Reshaping a nanobody against a bacterial N-acetyltransferase

The surface covered here is a mixed one: a greasy strand edge at its centre, glycine-rich and positively charged turns on one side, and an aromatic loop ending in acidic residues on the other. It belongs to the [Ribosomal protein bS18]-alanine N-acetyltransferase from Synechococcales, an enzyme that acetylates the N-terminal alanine of a ribosomal protein. The binder is a nanobody, a single antibody domain that makes contact mostly through three loops, CDR1, CDR2 and CDR3. Both the structures and the binding calls below come from computational prediction; nothing was measured.

Target sequence: MVTGPAPLSLSDLAACLQLDQQALGGLWTESQWRTELQEASRPGVGLWQGEALVAMACGWLILDELHITVVAVDPQWRRLGLGQQVLAALLAEARGRAASRATLEVATGNGAARGLYARFGFRDAGIRRGYYRSGEDALIQWLDLRT
Parent nanobody sequence: QVQLQESGGGLVQAGGSLTLSCAVSGLISSLDRMGWFRQAPGKEREFVAAIDLDVGSTYYTDSVKGRFTISRDNAKNTVFLQMNSLKPEDTAVYYCAAGGGVLVVRNPHFQPYNYWGQGTQVTVSS

A model of the two together, with the target as the first chain:
């Protein structure tokens, strides 16, 4: 049974590194994850199957804005609504801390993710052409958290 | 684990057509996207086309729009790249790539593809 969502803390470092490796290819270093997990302005939430982290969402609170930096699901746990659950929990945490807006980047070709964000109320705000290392564009979206 | 194998490359004259195939094996349910990339001699690998495996939406780099079509079979075990109106500039090794599980990443060093094929050569003669 999947448990959570629950706040991520430094005790979850190894689990975050593992999910980063499995879903993202090892995108952030151990030092970078330590900073993310220790900083009060950098909330993160996770979903767990036993001791395994199967989904996570992290962001930075800057002024009244949540800047979402990652939403990832263990590829073996896809299509169970886990991405929606961790995103909802992160947004709720930001609302509880008086954030008025949230923003994210999503690959333009990621139709399923874009569909999910539209259901949350995210709206298009621009495109960063060639943003990712692959050369793929990033779509920038914003959400008004007061609704 | 997922494995990808390209086929269908070869030599073709400018203006001609070629269809590339990518056979997918292993844990296919872990994938939410597939794409094609290409690498010409002395250049960096570049994005060509992608398909979302859940909703079927497609995306293409500007230089191939209207000429290339990415598609998949109903079993979702094979992804195709139909290449029409080929130009010498399309000469490259073409790679199939696949990934899953990523919804948001704010990192320009990110590549969303965890699995890669070995490549198939396409040569377009003038």
């Amino acid at each position: 049974m999947v448990t959570g969502p629950a706040p991520l803390s430094l005790s979850d470092l190894a689990a975050c590194l593992q999910l980063d490796q499995q879903a993202l290819g090892g995108l952030w270093t151990e030092s970078q994850w330590r900073t993310e997990l220790q900083e009060a302005s950098r909330p993160g939430v996770g979903l767990w199957q036993g001791e395994a982290l199967v989904a996570m969402a992290c962001g930075w609170l800057i002024l009244d804005e949540l800047h979402i930096t990652v939403v990832a699901v263990d590829p073996q746990w896809r299509r169970l609504g886990l991405g929606q659950q961790v995103l909802a929990a992160l947004l709720a945490e930001a609302r509880g801390r008086a954030a008025s807006r949230a923003t994210l980047e999503v690959a333009t070709g990621n139709g399923a993710a874009r569909g999910l964000y539209a259901r949350f109320g995210f709206r298009d705000a621009g495109i960063r052409r060639g943003y990712y290392r692959s050369g793929e564009d990033a779509l920038i979206q914003w959400l008004d958290l007061r609704t | 684990q997922v494995q990808l194998q390209e086929s269908g490359g070869g030599l073709v004259q400018a203006g001609g057509s070629l269809t590339l195939s990518c056979a997918v094996s292993g844990l296919i349910s872990s994938l939410d996207r597939m794409g094609w990339f290409r690498q010409a001699p002395g250049k960096e690998r570049e994005f060509v086309a992608a398909i979302d495996l859940d909703v079927g939406s497609t995306y293409y780099t500007d230089s191939v729009k209207g000429r290339f079509t990415i598609s998949r079979d109903n079993a979702k075990n094979t992804v195709f790249l139909q290449m029409n109106s080929l130009k010498p500039e399309d000469t490259a090794v073409y790679y199939c790539a696949a990934g899953g599980g990523v919804l948001v990443v704010r990192n320009p060093h990110f590549q969303p593809y965890n699995y890669w094929g070995q490549g198939t050569q396409v040569t377009v003669s003038s």

Residues are numbered sequentially along each chain. In the parent model, CDR3 does most of the work. Binder G101, L103, V104 and R106 pair backbone to backbone with the target strand H67–V73, while the R106 side chain forms a salt bridge with target E105. Further along, binder P108 and F110 meet the target loop Y131–R133, and Y113 reaches E136. CDR2 covers target G111 and A112, and its D54 pairs with R78 and R79. CDR1 lies over P75, Q76 and R78. Each mutant below is compared with the parent sequence of the moment, which changes only when a mutant replaces it.

1. Given G100T, near the start of CDR3, the model would expect binding that is diminished. G100 lies close to target A23, P75 and R78 without firm contact. T100 does settle against P75, and binder S30 gains a backbone hydrogen bond to R78. The listed contacts therefore don't explain the loss. The parent sequence stays.

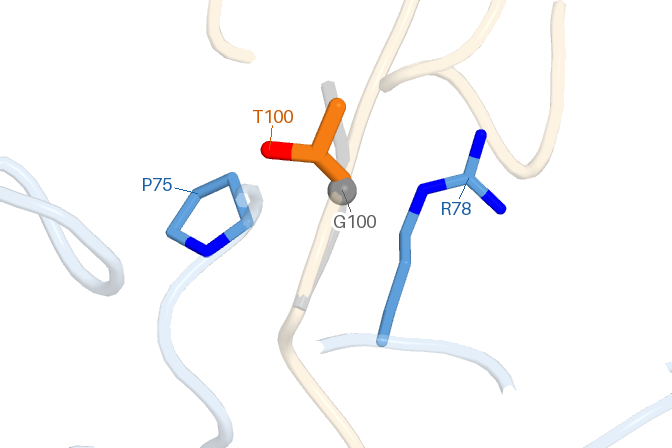
Close-up of G100T beside target P75 and R78, with the old side chain gray, the new one orange and the target's residues blue. These views use one predicted model apiece and draw its polar contacts as dashes; the text counts only contacts that most of the models share.

2. G101E/R106N/N107Q/F110L, all in CDR3, is likely, relative to the parent sequence, strongly detrimental to binding the target. The parent's G101 pairs with the V73 backbone, R106 bridges to E105, N107 touches L27, and F110 sits against L24, L27 and Y132. The mutant's pose is too uncertain to read new contacts. Asparagine has no charge to offer E105, which may contribute, but the four substitutions can't be separated. The parent sequence stays.

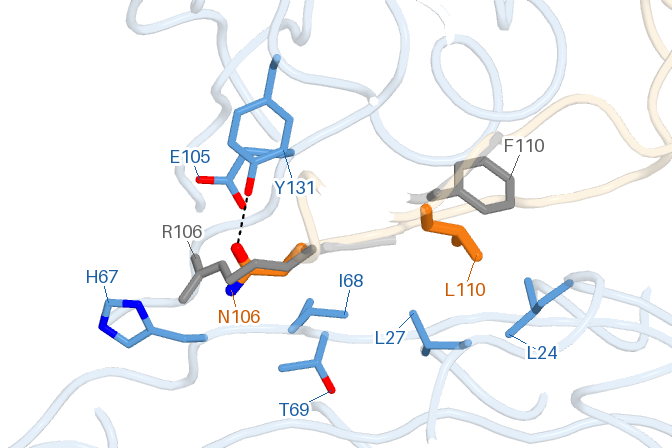
Close-up of R106N and F110L near target L24, L27, H67, I68, T69, E105 and Y131.

3. On this prediction, L31I/G100R/R106M/N107P, one substitution in CDR1 and three in CDR3, would make binding far weaker. In the parent, L31 gives a backbone hydrogen bond to R78, R106 holds H67, T69 and E105, and N107 rests on L27. No reliable pose replaces these. Methionine can't form the salt bridge to E105, a plausible part of the loss, though not an isolated one. The parent sequence is unchanged.

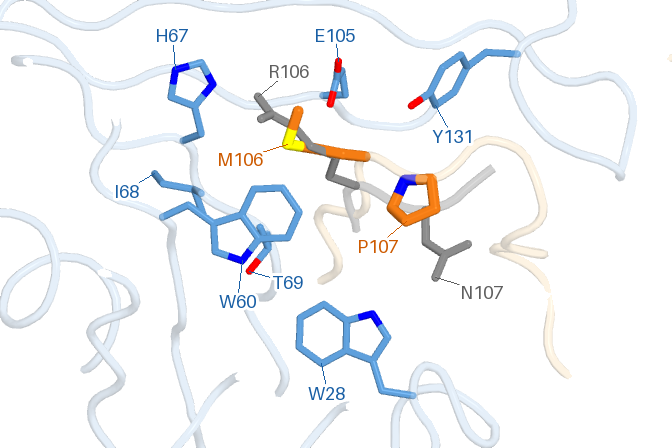
Close-up of R106M and N107P near target W28, W60, H67, I68, T69, E105 and Y131.

4. The L31Y variant, altered in CDR1, has a predicted affinity for the target that decreases. Y31 keeps the backbone hydrogen bond to R78, as expected of a bond that doesn't use the side chain. Nearby, S30 loses its contact with P75, while L103 gains one with G83. The bulkier ring may disturb the loop around it, but the evidence is thin. The parent sequence stays.

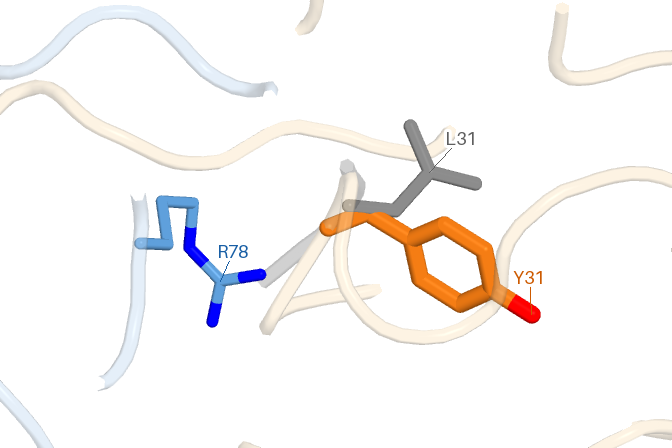
Close-up of L31Y beside target R78.

5. Given R33Y/G101A, in CDR1 and CDR3, the model would expect binding that is greatly diminished. R33 lies near target A107, N110 and E136 with little firm contact, whereas G101 pairs with the V73 backbone. The mutant's placement is too uncertain to show what either new residue does. Even a methyl group may be too large at 101, but R33Y changed at the same time. The parent sequence stays.

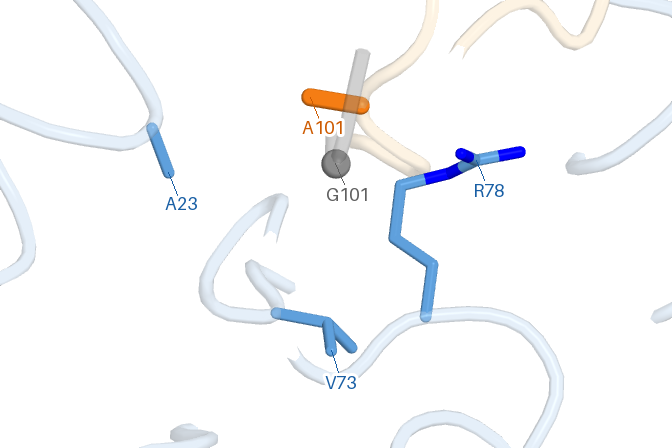
Close-up of G101A near target A23, V73 and R78.

6. S29D, in CDR1, is likely, relative to the parent sequence, neutral for binding the target. S29 makes a backbone hydrogen bond to R78; D29 loses it and only hovers near P75 and R78. The acid's attraction to the positive arginine may offset the lost bond. With no predicted gain, S29 is retained and the parent sequence carries on.

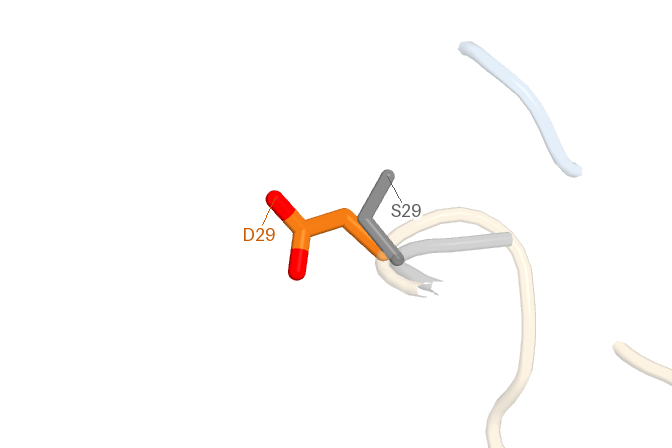
Close-up of S29D, with no target residue close enough to be drawn.

7. On this prediction, D52N/N114L, in CDR2 and at the end of CDR3, would make binding weaker. The D52 side chain hydrogen-bonds to the backbone of G111 and A112 and rests against both; N52 instead bonds to the backbone of G109. L114 gains contact with A23, but V102 loses its own. Losing the acid's hold on G111 and A112 is a reasonable suspect, although the pair was never split. The parent sequence stays.

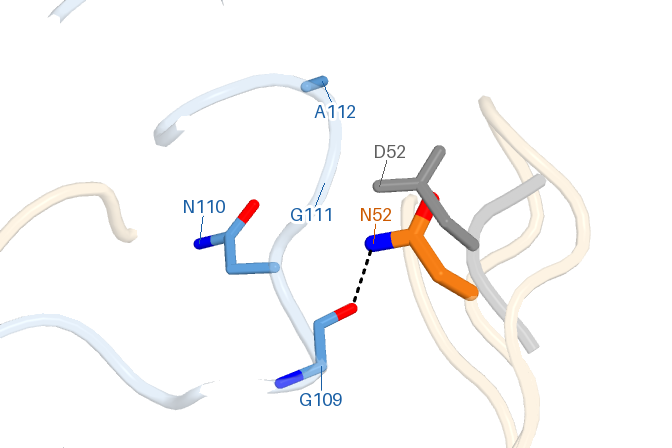
Close-up of D52N near target G109, N110, G111 and A112.

8. The L31Q/P108I variant, altered in CDR1 and CDR3, has a predicted affinity for the target that decreases. Q31 keeps the backbone hydrogen bond to R78, and I108 keeps both its contact with Y131 and its backbone pairing with R133. New contacts even appear, from F47 to G135 and from L103 to G83. Nothing in this list accounts for the decline. The parent sequence stays.

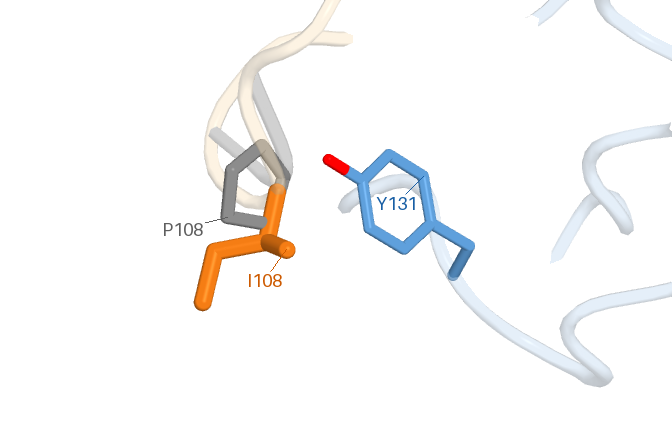
Close-up of P108I beside target Y131.

9. Given R106Y/P108I/Y113L/N114Y, all in CDR3, the model would expect binding that is severely diminished. The parent uses R106 against H67, T69 and E105, P108 against Y131, and Y113 for a hydrogen bond to E136; N114 sits loosely near the Q22–G25 stretch. The new pose is not dependable. Tyrosine lacks arginine's charge and leucine can't hydrogen-bond to E136, so both may hurt, but the blame remains shared. The parent sequence stays.

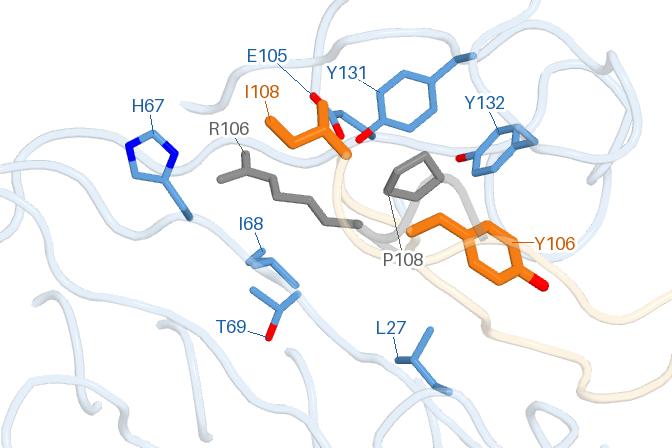
Close-up of R106Y and P108I near target L27, H67, I68, T69, E105, Y131 and Y132.

10. R33G/D54P/V102S/L103Y, spread over all three CDRs, is likely, relative to the parent sequence, strongly detrimental to binding the target. D54 forms salt bridges with R78 and R79, V102 touches A23 and L24, and L103 rests on V71 and A113. None of the replacements has a trustworthy position. Proline removes the negative charge facing two arginines, one likely cost among several possible ones. The parent sequence stays.

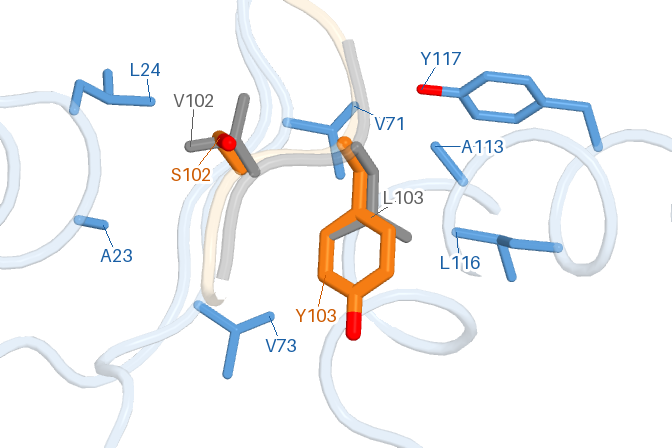
Close-up of L103Y and V102S near target A23, L24, V71, V73, A113, L116 and Y117.

11. On this prediction, Y59E, in CDR2, would make binding stronger. Y59 only rests against T108. E59 hydrogen-bonds to T108 and to the backbone of G109 and D137, and S57 gains a bond to the G111 backbone. The new acid also lies near the acidic E136 and D137, which should count against it; the added hydrogen bonds probably outweigh that. This single substitution is carried forward as the new parent sequence.

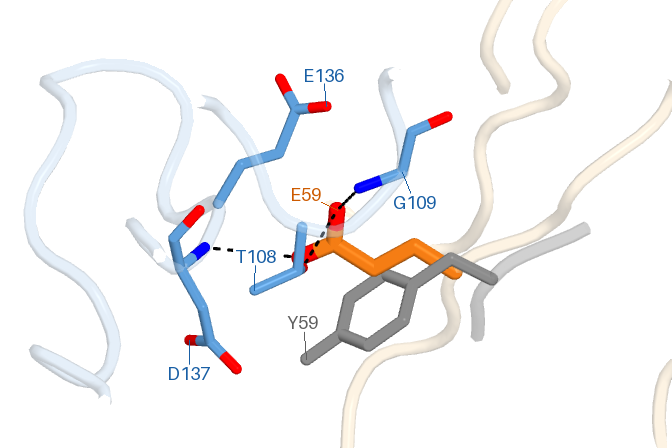
Close-up of Y59E near target T108, G109, E136 and D137.

12. The R33N variant, altered in CDR1, has a predicted affinity for the target that decreases sharply. In the current parent, R33 forms a salt bridge with E136. N33 merely lies near G109, N110 and G111, and V55 loses its contacts with G111 and A112. A new salt bridge from E59 to R114 doesn't rescue the mutant. Losing the positive partner for E136 is a likely reason. The parent sequence, with E59, stays.

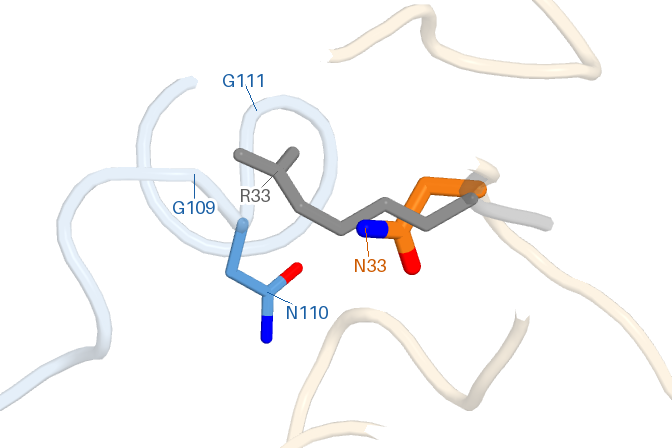
Close-up of R33N near target G109, N110 and G111, with the old binder laid onto the new pose.

13. Given Y113E, late in CDR3, the model would expect binding that is greatly diminished. Y113 both hydrogen-bonds to E136 and rests against it. E113 puts one negative charge beside another, and S57 loses its bond to the G111 backbone. Repulsion between the two acids is the simplest inference, and here no other substitution confuses it. The parent sequence stays.

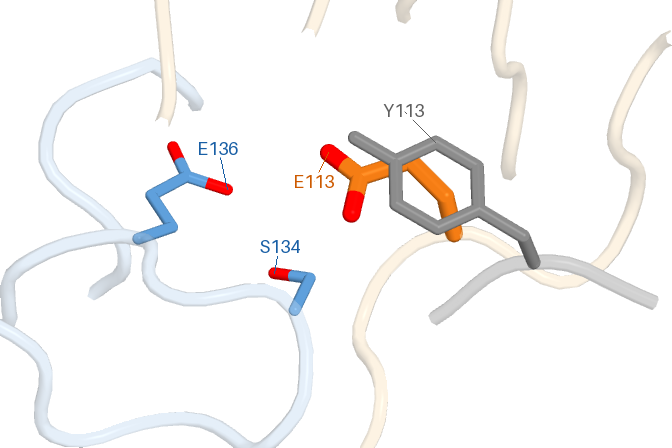
Close-up of Y113E near target S134 and E136.

14. I28T/G100T/V104S/F110Y, one substitution in CDR1 and three in CDR3, is likely, relative to the parent sequence, beneficial for binding the target. T28, like I28, has no steady contact, and T100 meets P75. V104 touched I68, V70, V71, L104 and Y117; S104 gives up much of that but hydrogen-bonds to Y117 and the E105 backbone. Y110 keeps F110's contacts. The polar gains at 104 may help, but credit belongs to the set. All four are carried forward in a new parent sequence.

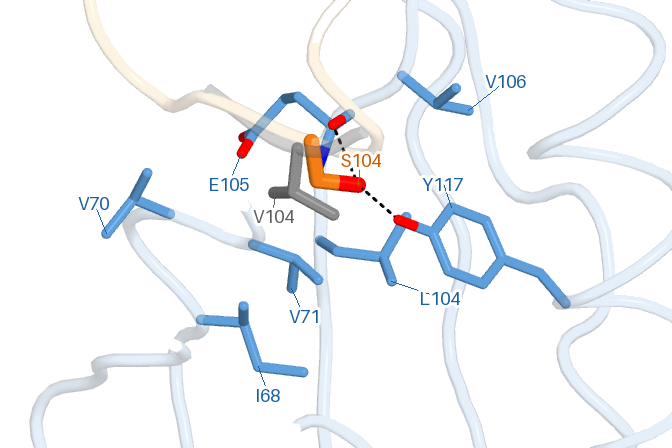
Close-up of V104S near target I68, V70, V71, L104, E105, V106 and Y117.

15. On this prediction, R33N/G99Q, in CDR1 and at the start of CDR3, would make binding stronger. R33 gives up its salt bridge with E136, but N33 now hydrogen-bonds to N110 and to the backbone of G111 and A112. Q99, where glycine had no steady contact, also bonds to N110. These polar partners may repay the lost charge pair. N33 failed alone in an earlier parent, so its value seems to depend on its surroundings. Both substitutions enter the new parent sequence.

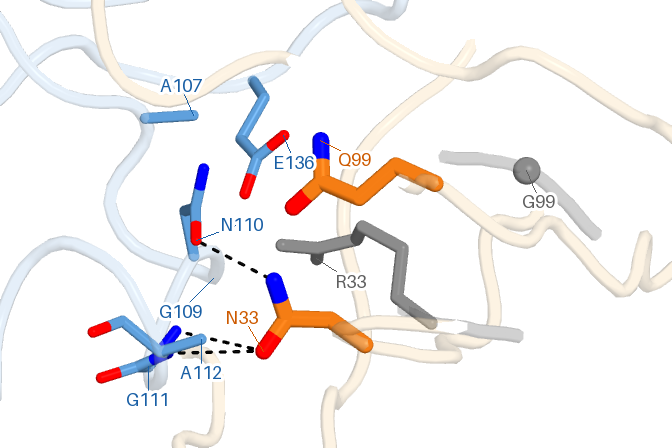
Close-up of R33N and G99Q near target A107, G109, N110, G111, A112 and E136.

16. The E59Y/Q99E/N107G/Y110F variant, altered in CDR2 and CDR3, has a predicted affinity for the target that decreases sharply. E59 now holds a salt bridge with R114, which Y59 swaps for contact with T108. E99 keeps only the hydrogen bond to N110, G107 loses contact with L27, and F110 loses its bond to the L24 backbone. Giving up the charge pair with R114 is a likely contributor, but not a proven one. The parent sequence stays.

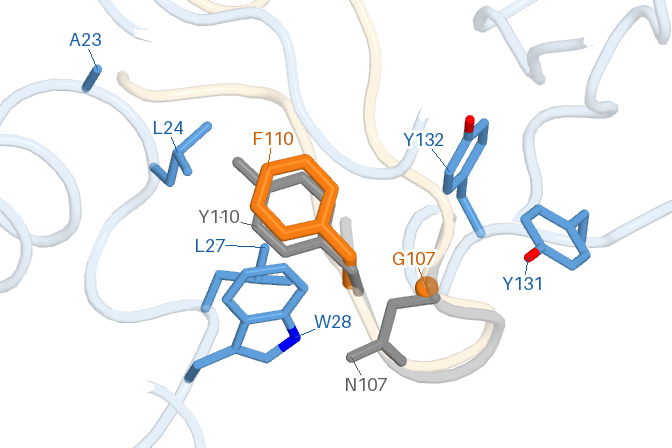
Close-up of Y110F and N107G near target A23, L24, L27, W28, Y131 and Y132.

The best design overall is therefore the R33N/G99Q mutant, which also carries Y59E, I28T, G100T, V104S and F110Y. Its predicted binding is far stronger than that of the starting nanobody, and its modelled interface is confident.

Best nanobody sequence: QVQLQESGGGLVQAGGSLTLSCAVSGLTSSLDNMGWFRQAPGKEREFVAAIDLDVGSTEYTDSVKGRFTISRDNAKNTVFLQMNSLKPEDTAVYYCAAQTGVLSVRNPHYQPYNYWGQGTQVTVSS

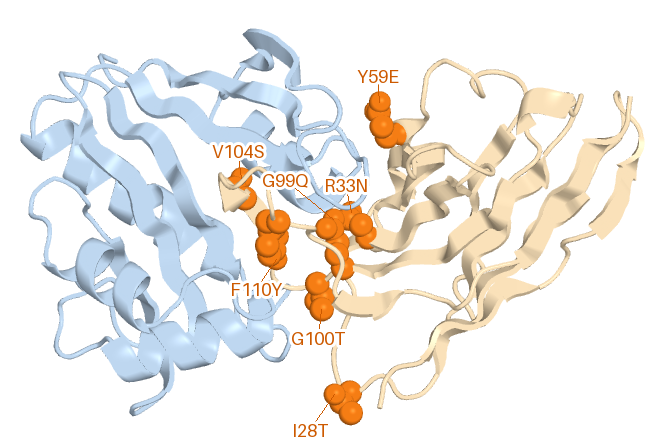
The whole final complex, with the target pale blue, the binder pale orange and the side chains that differ from the start shown as orange spheres.

What does this target want from a binder? The predictions favor a CDR3 that runs along the H67–V73 strand. Keep glycine at 101, where alanine and glutamate appear only in failing mutants, and keep V102 and L103 as the greasy contacts with L24, V71 and A113. Position 104 tolerates a small polar serine. Arginine at 106 suits E105 and H67; asparagine, methionine and tyrosine all sit in mutants that fail badly, though never alone.

At the aromatic loop, keep N107 and P108, whose replacements always accompany losses, and an aromatic residue at 110, with tyrosine part of the best design. Y113 is the clearest case: it should stay neutral and able to hydrogen-bond to E136, since glutamate alone is strongly unfavorable.

Around the G109–R114 turn, the predictions favor glutamate at 59, supported by a single substitution, and acids at 52 and 54, the latter facing the arginines. Asparagine at 33 looks useful only in the later setting, alongside Q99. In CDR1, L31 is best left alone, while 29 is forgiving. Threonine at 100 fails alone yet belongs to a successful set, so it should be judged in context. Above all, avoid placing an acid against E136 without compensating bonds, and avoid removing charges that already have a partner unless new polar contacts take their place.